# Refining a minibinder against an actinomycete N-acetyltransferase

Target N-acetyltransferase: MTGMSTGNSEIQVSNNEDESRYTASLDGESAGVAVYERSGDTIVFTHTVVDEDVEGHGVGSTLVRYALDDARTQHLTVVPKCEFVAAFIADHPEYQDLVG

Starting minibinder, 75 residues: MREEILEFARRERDKPKPVRFFEEFTALLRSLGFSPSDASLLATRGINGSAKTYGESSVSEREFEELVDELIARQ

The predicted pose of the binder on its target:
Amino acid sequence: MTGMSTGNSEIQVSNNEDESRYTASLDGESAGVAVYERSGDTIVFTHTVVDEDVEGHGVGSTLVRYALDDARTQHLTVVPKCEFVAAFIADHPEYQDLVG
Amino acid sequence: MREEILEFARRERDKPKPVRFFEEFTALLRSLGFSPSDASLLATRGINGSAKTYGESSVSEREFEELVDELIARQ
């Protein structure tokens, strides 16, 4: 059945482990990255870049939520050196138990 | 390799998609033998300072060139 409804913009997030970053795509185009450094059971989020022309679509929030959920699944301790990730955790206390 | 890195950054950093710049620049740097962490460091420091980034601000062109030279020397 072909799509009779117009789709909303879709954000897809994946972990590019070879490049040590999470990538968020909006409608198939990369629009956000969250760079990390992994050491043992610790993941340090160092940088976040989000294209400004997609700000109203929640790319940054979706990216960080995915990354933190993934870190929880992997039983990692999170060090939020990036201020975007740190602010997200402050606003979403359910992730505070991950912080090292 | 130095001039290739600097020319890419100067040509591409002012284009409107900072995430595309980041990904393309890291891909170039990886092909030149830089580690993921060094490629990401250079790419974040090469982004135009008016672009929306978090974790560190852009640096002066001189400071960027010094970082390139430092990282090349450590390969």

The site is a stretch of target β-strands carrying V33, V35, H47 and V49, bordered by acidic residues such as E19, D51, E55 and E83. The binder meets it with its second and third helices, a short strand and nearby loops.

All structures and outcomes here come from computation, not experiment. Each candidate is made from the working design, the best so far, and replaces it only if predicted to bind better.

## 1. R30E

Binder R30, in helix 2, forms a salt bridge with target E19. The R30E variant's predicted binding is weaker than the working design's. Glutamate puts a negative charge beside E19, probably turning attraction into repulsion, and binder T26 loses its hydrogen bond to target R21.

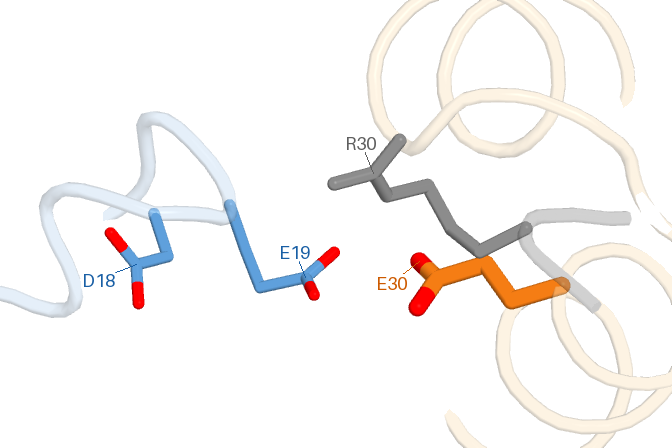
R30E beside target D18 and E19, with the old side chain gray, the new one orange and target residues blue. Each close-up shows one of several predicted models, with close polar atoms joined by dashes; the description keeps to bonds found in a majority of the models.

## 2. E56Q

Binder loop residue E56 only grazes target H47. Modelling places E56Q level with the working design. Glutamine makes the same marginal contact, suggesting that the charge matters little here. E56 stays.

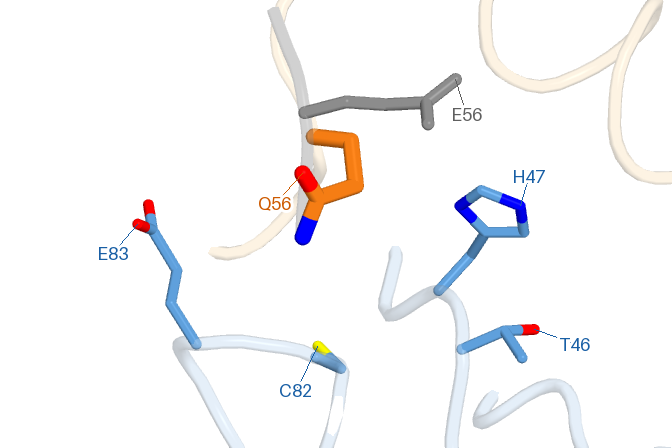
E56Q near target H47 and E83, with the old binder laid onto the new pose.

## 3. S50G

S50, in the loop before the binder's strand, brushes target E52. The sequence containing S50G is predicted to bind more tightly and becomes the working design. G50 forms a backbone-to-backbone hydrogen bond with E52, perhaps because glycine can adopt angles that strain other residues. Elsewhere, binder S40 settles against target V35, while binder P18 eases away from target D51.

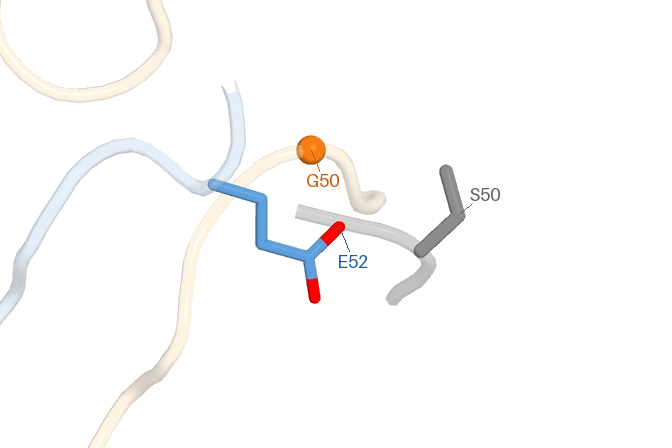
S50G beside target E52, with the old binder laid onto the new pose.

## 4. P16L

Binder P16 lies in the loop before helix 2, without consistent target contact. With P16L, the prediction is an improvement, and the mutation is kept. Leucine makes no lasting contact either, but new hydrogen bonds join binder R30 to the backbone of target D18, and binder T44 to target H47. The benefit may be indirect, through a change in the loop.

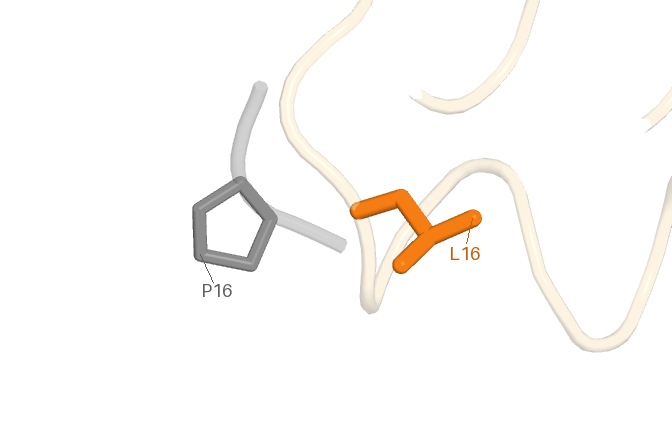
P16L, with no target residue close enough to be drawn.

## 5. T44N

Binder T44, in helix 3, rests against target H47 and hydrogen-bonds to it. Computed binding of the T44N variant is weaker. Asparagine still touches H47 but loses the hydrogen bond, and binder K52 and E56 lose packing contacts. Threonine's compact, branched shape may fit better here.

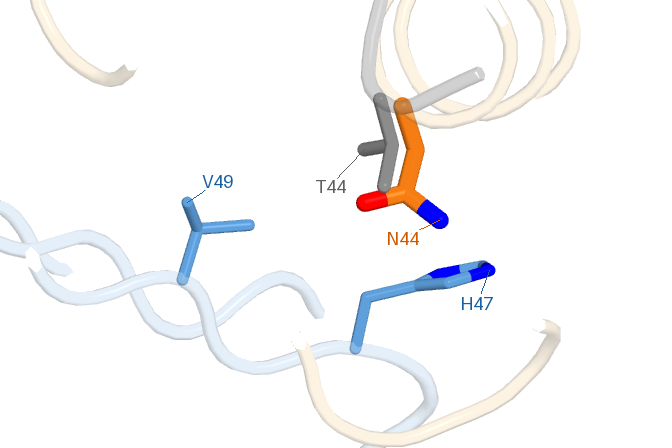
T44N beside target H47 and V49.

## 6. T53I

T53, on the binder's strand, lies against target V49. The prediction puts T53I above the working design, so it is carried forward. Isoleucine touches the same valine, and exchanging a hydroxyl for hydrocarbon probably suits that nonpolar partner while preserving the β-branching that strands favor.

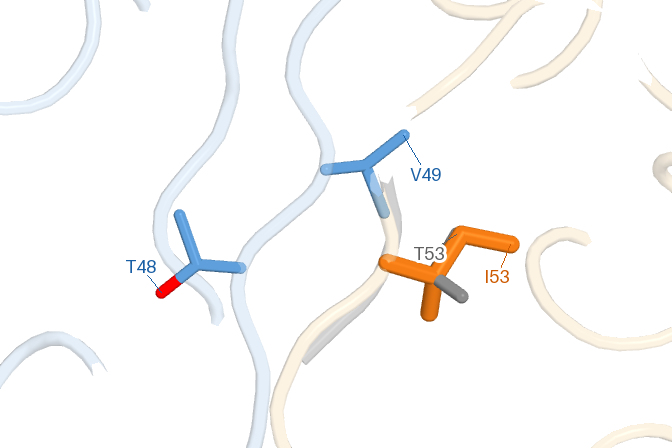
T53I beside target T48 and V49.

## 7. P18I

P18 starts the binder's second helix, just within reach of target D51. The candidate containing P18I is predicted to bind far more loosely. Isoleucine gains contacts with target V49, V50 and D51, including a backbone hydrogen bond, but the bonds from binder T44 to target H47 and binder G50 to target E52 disappear. Proline may set a local geometry worth more than the added contacts.

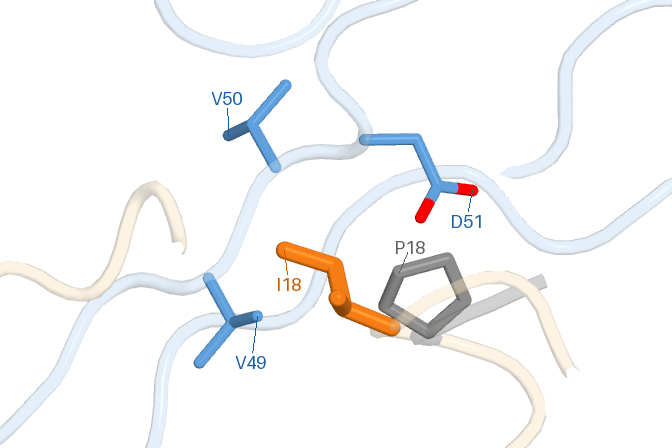
P18I beside target V49, V50 and D51.

## 8. E23L and T44V

Binder E23, in helix 2, hydrogen-bonds to target S30, as binder T44 does to target H47. When E23L and T44V are introduced together, predicted binding improves, and both are kept.

Both hydrogen bonds go, but L23 leans on target R21, V44 stays against H47, and binder E56 now hydrogen-bonds to that histidine. Leucine plausibly suits the arginine's hydrocarbon stem, while valine preserves the threonine-like shape that asparagine lacks. Neither mutation can be credited alone.

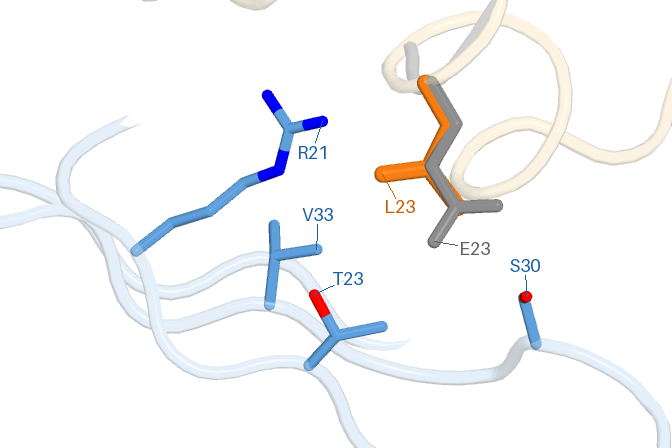
E23L among target R21, T23, S30 and V33.

## 9. G55Y

G55, just past the binder's strand, makes a backbone hydrogen bond to target E83. The G55Y variant's modelled binding is much weaker. Tyrosine reaches target T46, H47 and K81, but the E83 bond is lost, as is the one from binder E56 to H47. The ring probably pushes this loop out of position.

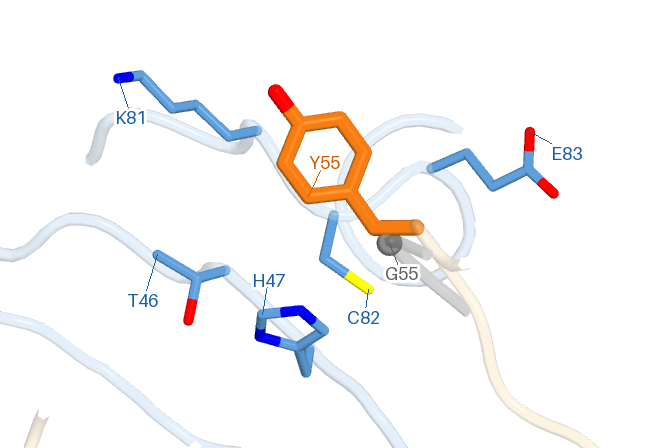
G55Y among target T46, H47, K81 and E83.

## 10. K17P

Binder loop residue K17 forms a salt bridge with target D53. Computation ranks K17P about even with the working design, which keeps its lysine. Proline gives up the bridge and merely skims target D51. Either the bridge contributes little, or a stiffer loop may offset its loss.

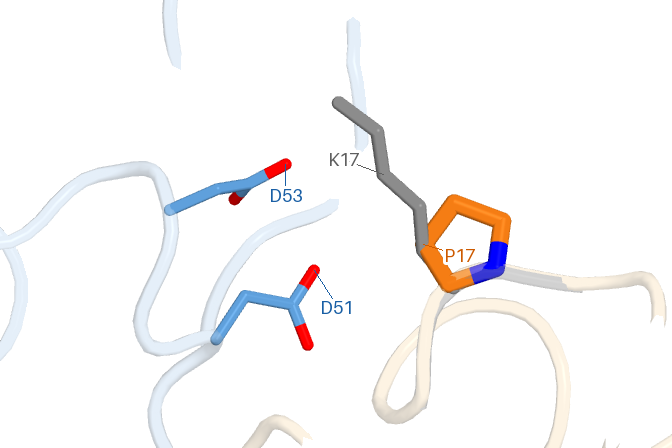
K17P near target D51 and D53.

## 11. P18K and V19F

Binder P18 lightly touches target D51, while its neighbor V19 nestles among target S30, A31, G32, V49 and D51, with a backbone hydrogen bond to the last. The sequence containing P18K and V19F is expected to bind much more loosely.

K18 hardly reaches target E52. F19 occupies valine's patch without the hydrogen bond, and binder F22 and L23 come away from target R21. The ring may be too bulky, though losing proline could also be responsible.

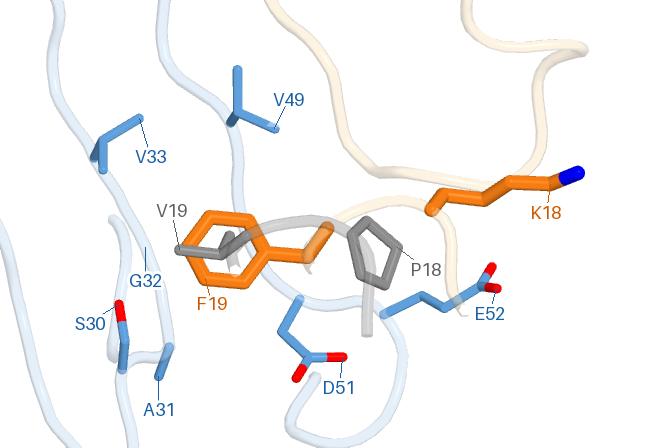
P18K and V19F with target S30 to V33, V49, D51 and E52.

## 12. A51N

A51, on the binder's strand, has faint contact with target V49 through E52. With A51N, the computed verdict is impaired binding. Asparagine finds no stable partner, and the backbone bond from binder G50 to target E52 is lost despite gains elsewhere. A small side chain probably helps the two backbones approach.

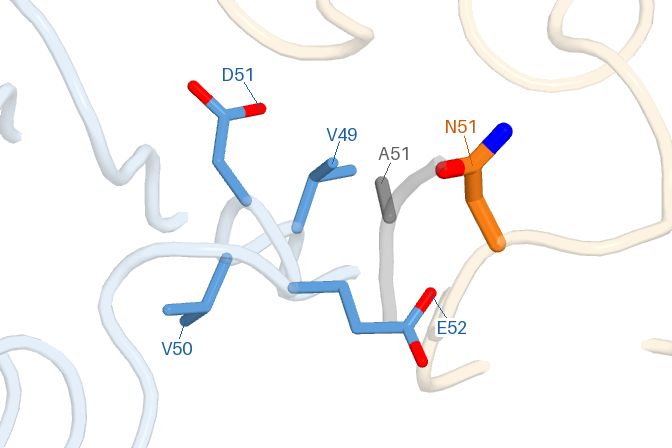
A51N beside target V49 to E52.

## 13. I53F

Binder I53 sits against target V49. Predicted binding of the I53F variant is weaker than the working design's. Phenylalanine keeps that contact, but binder E56 loses its hydrogen bond to target H47. Together with T53I, this suggests a preference for a nonpolar side chain of moderate size.

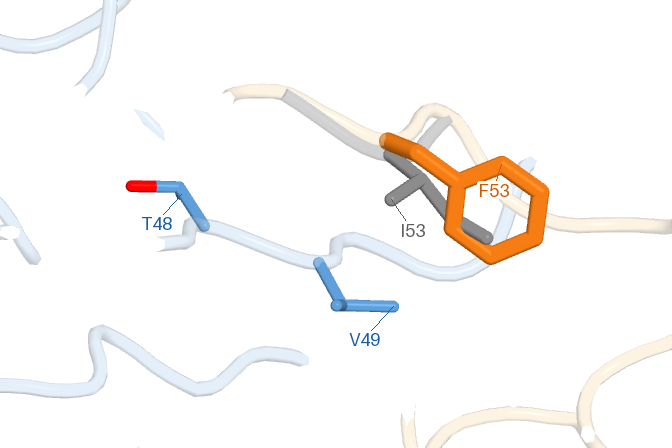
I53F beside target T48 and V49.

## 14. P18K and F22I

In binder helix 2, P18 grazes target D51, and F22 spans target R21, V33 and V35. Modelling places P18K with F22I far below the working design.

K18 gains a salt bridge to target E52 and a backbone hydrogen bond to D51, while I22 trades the ring's partners for target V49. Backbone bonds from binder G50 and K52 to target E52 and V50, respectively, are lost. These losses probably outweigh the gains, but the two mutations' effects cannot be separated.

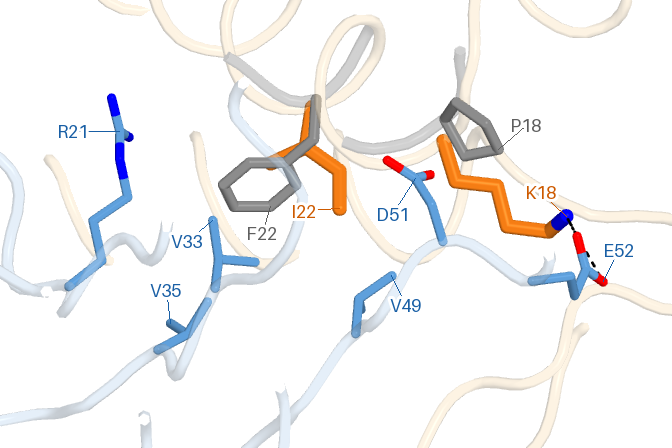
P18K and F22I with target R21, V33, V35, V49, D51 and E52.

## 15. Y54W

Binder strand residue Y54 pairs its backbone with target T48 and lies against T48, E83 and F84. The sequence containing Y54W is predicted to bind about as tightly, so tyrosine stays. Tryptophan preserves these contacts and adds target V50, while binder K52 loses packing against target E55. Either ring appears to fit.

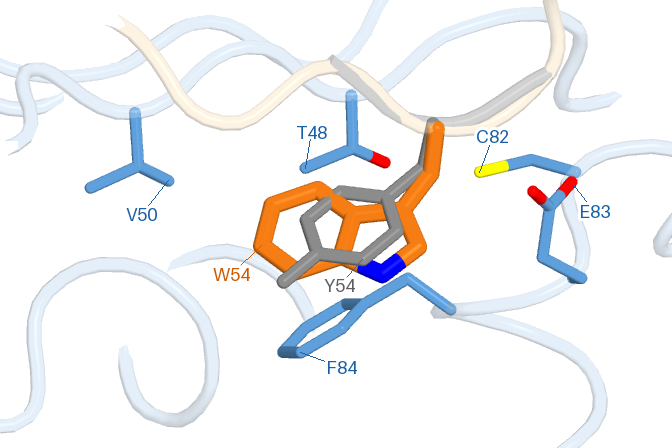
Y54W among target T48, V50, E83 and F84.

## 16. S40R

Binder S40, in helix 3, touches target V35. Introducing S40R impairs predicted binding. Arginine keeps that contact and hydrogen-bonds to the backbone of target E19, but binder F22 and T26 lose hold of target R21, and binder P36 leaves E19. The long side chain seems to displace its neighbors' interactions.

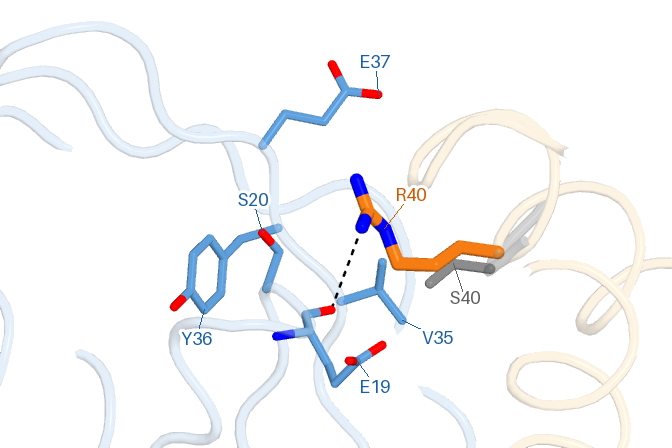
S40R near target E19, S20, V35 and E37.

## 17. V19Y

Binder V19 fits between target S30 to G32, V49 and D51. The V19Y variant's computed binding is far weaker. Tyrosine loses the V49 contact and the backbone hydrogen bond to D51, and binder L23 parts from target R21. With binder P18 intact, this candidate points more directly to an aromatic ring being too large here.

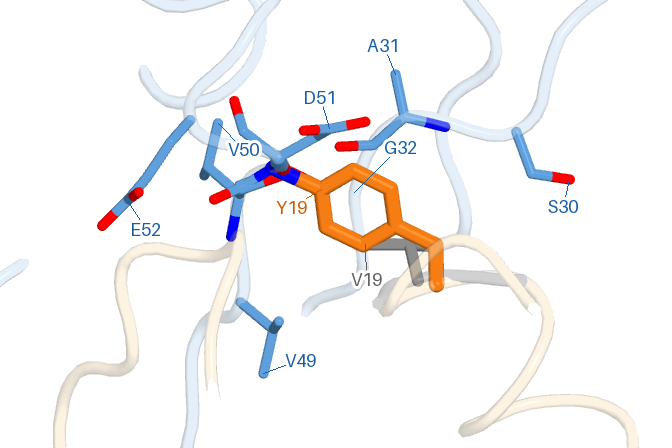
V19Y among target S30 to G32 and V49 to E52.

## The resulting design

The best design carries P16L, E23L, T44V, S50G and T53I. It is predicted to bind far better than the starting design, with a confidently modelled interface.

Final sequence: MREEILEFARRERDKLKPVRFFLEFTALLRSLGFSPSDASLLAVRGINGGAKIYGESSVSEREFEELVDELIARQ

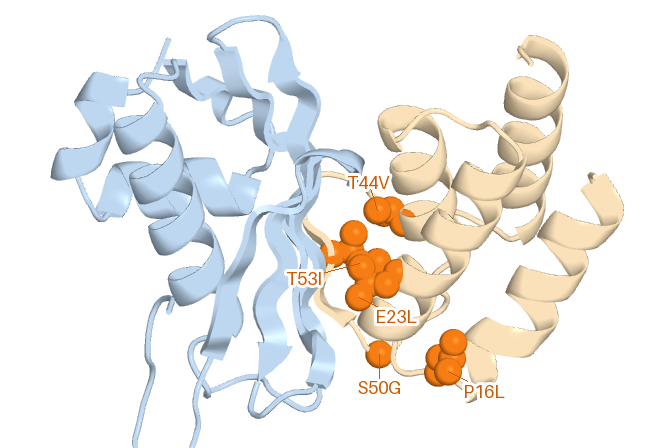
The final complex, with the target pale blue, the binder pale orange and side chains that differ from the start as orange spheres.

## What this target wants from a binder

The predictions favor a binder whose backbone pairs with target T48, V50 and E52. Along that binder segment, they prefer glycine at 50 and 55, a small residue at 51, isoleucine at 53 and tyrosine or tryptophan at 54.

On the binder's helices, they favor compact V19 against target S30 to G32, aromatic F22 across target R21, V33 and V35, a small residue at 40, and nonpolar L23 and V44, tested only as a pair. Positive R30 suits target E19, and leucine at binder position 16 appears to help indirectly.

They argue against replacing binder P18, placing an acid at 30 or asparagine at 44, and adding bulk at 19, 40, 51 or 55. New side-chain contacts are generally a poor predicted trade when they cost backbone hydrogen bonds.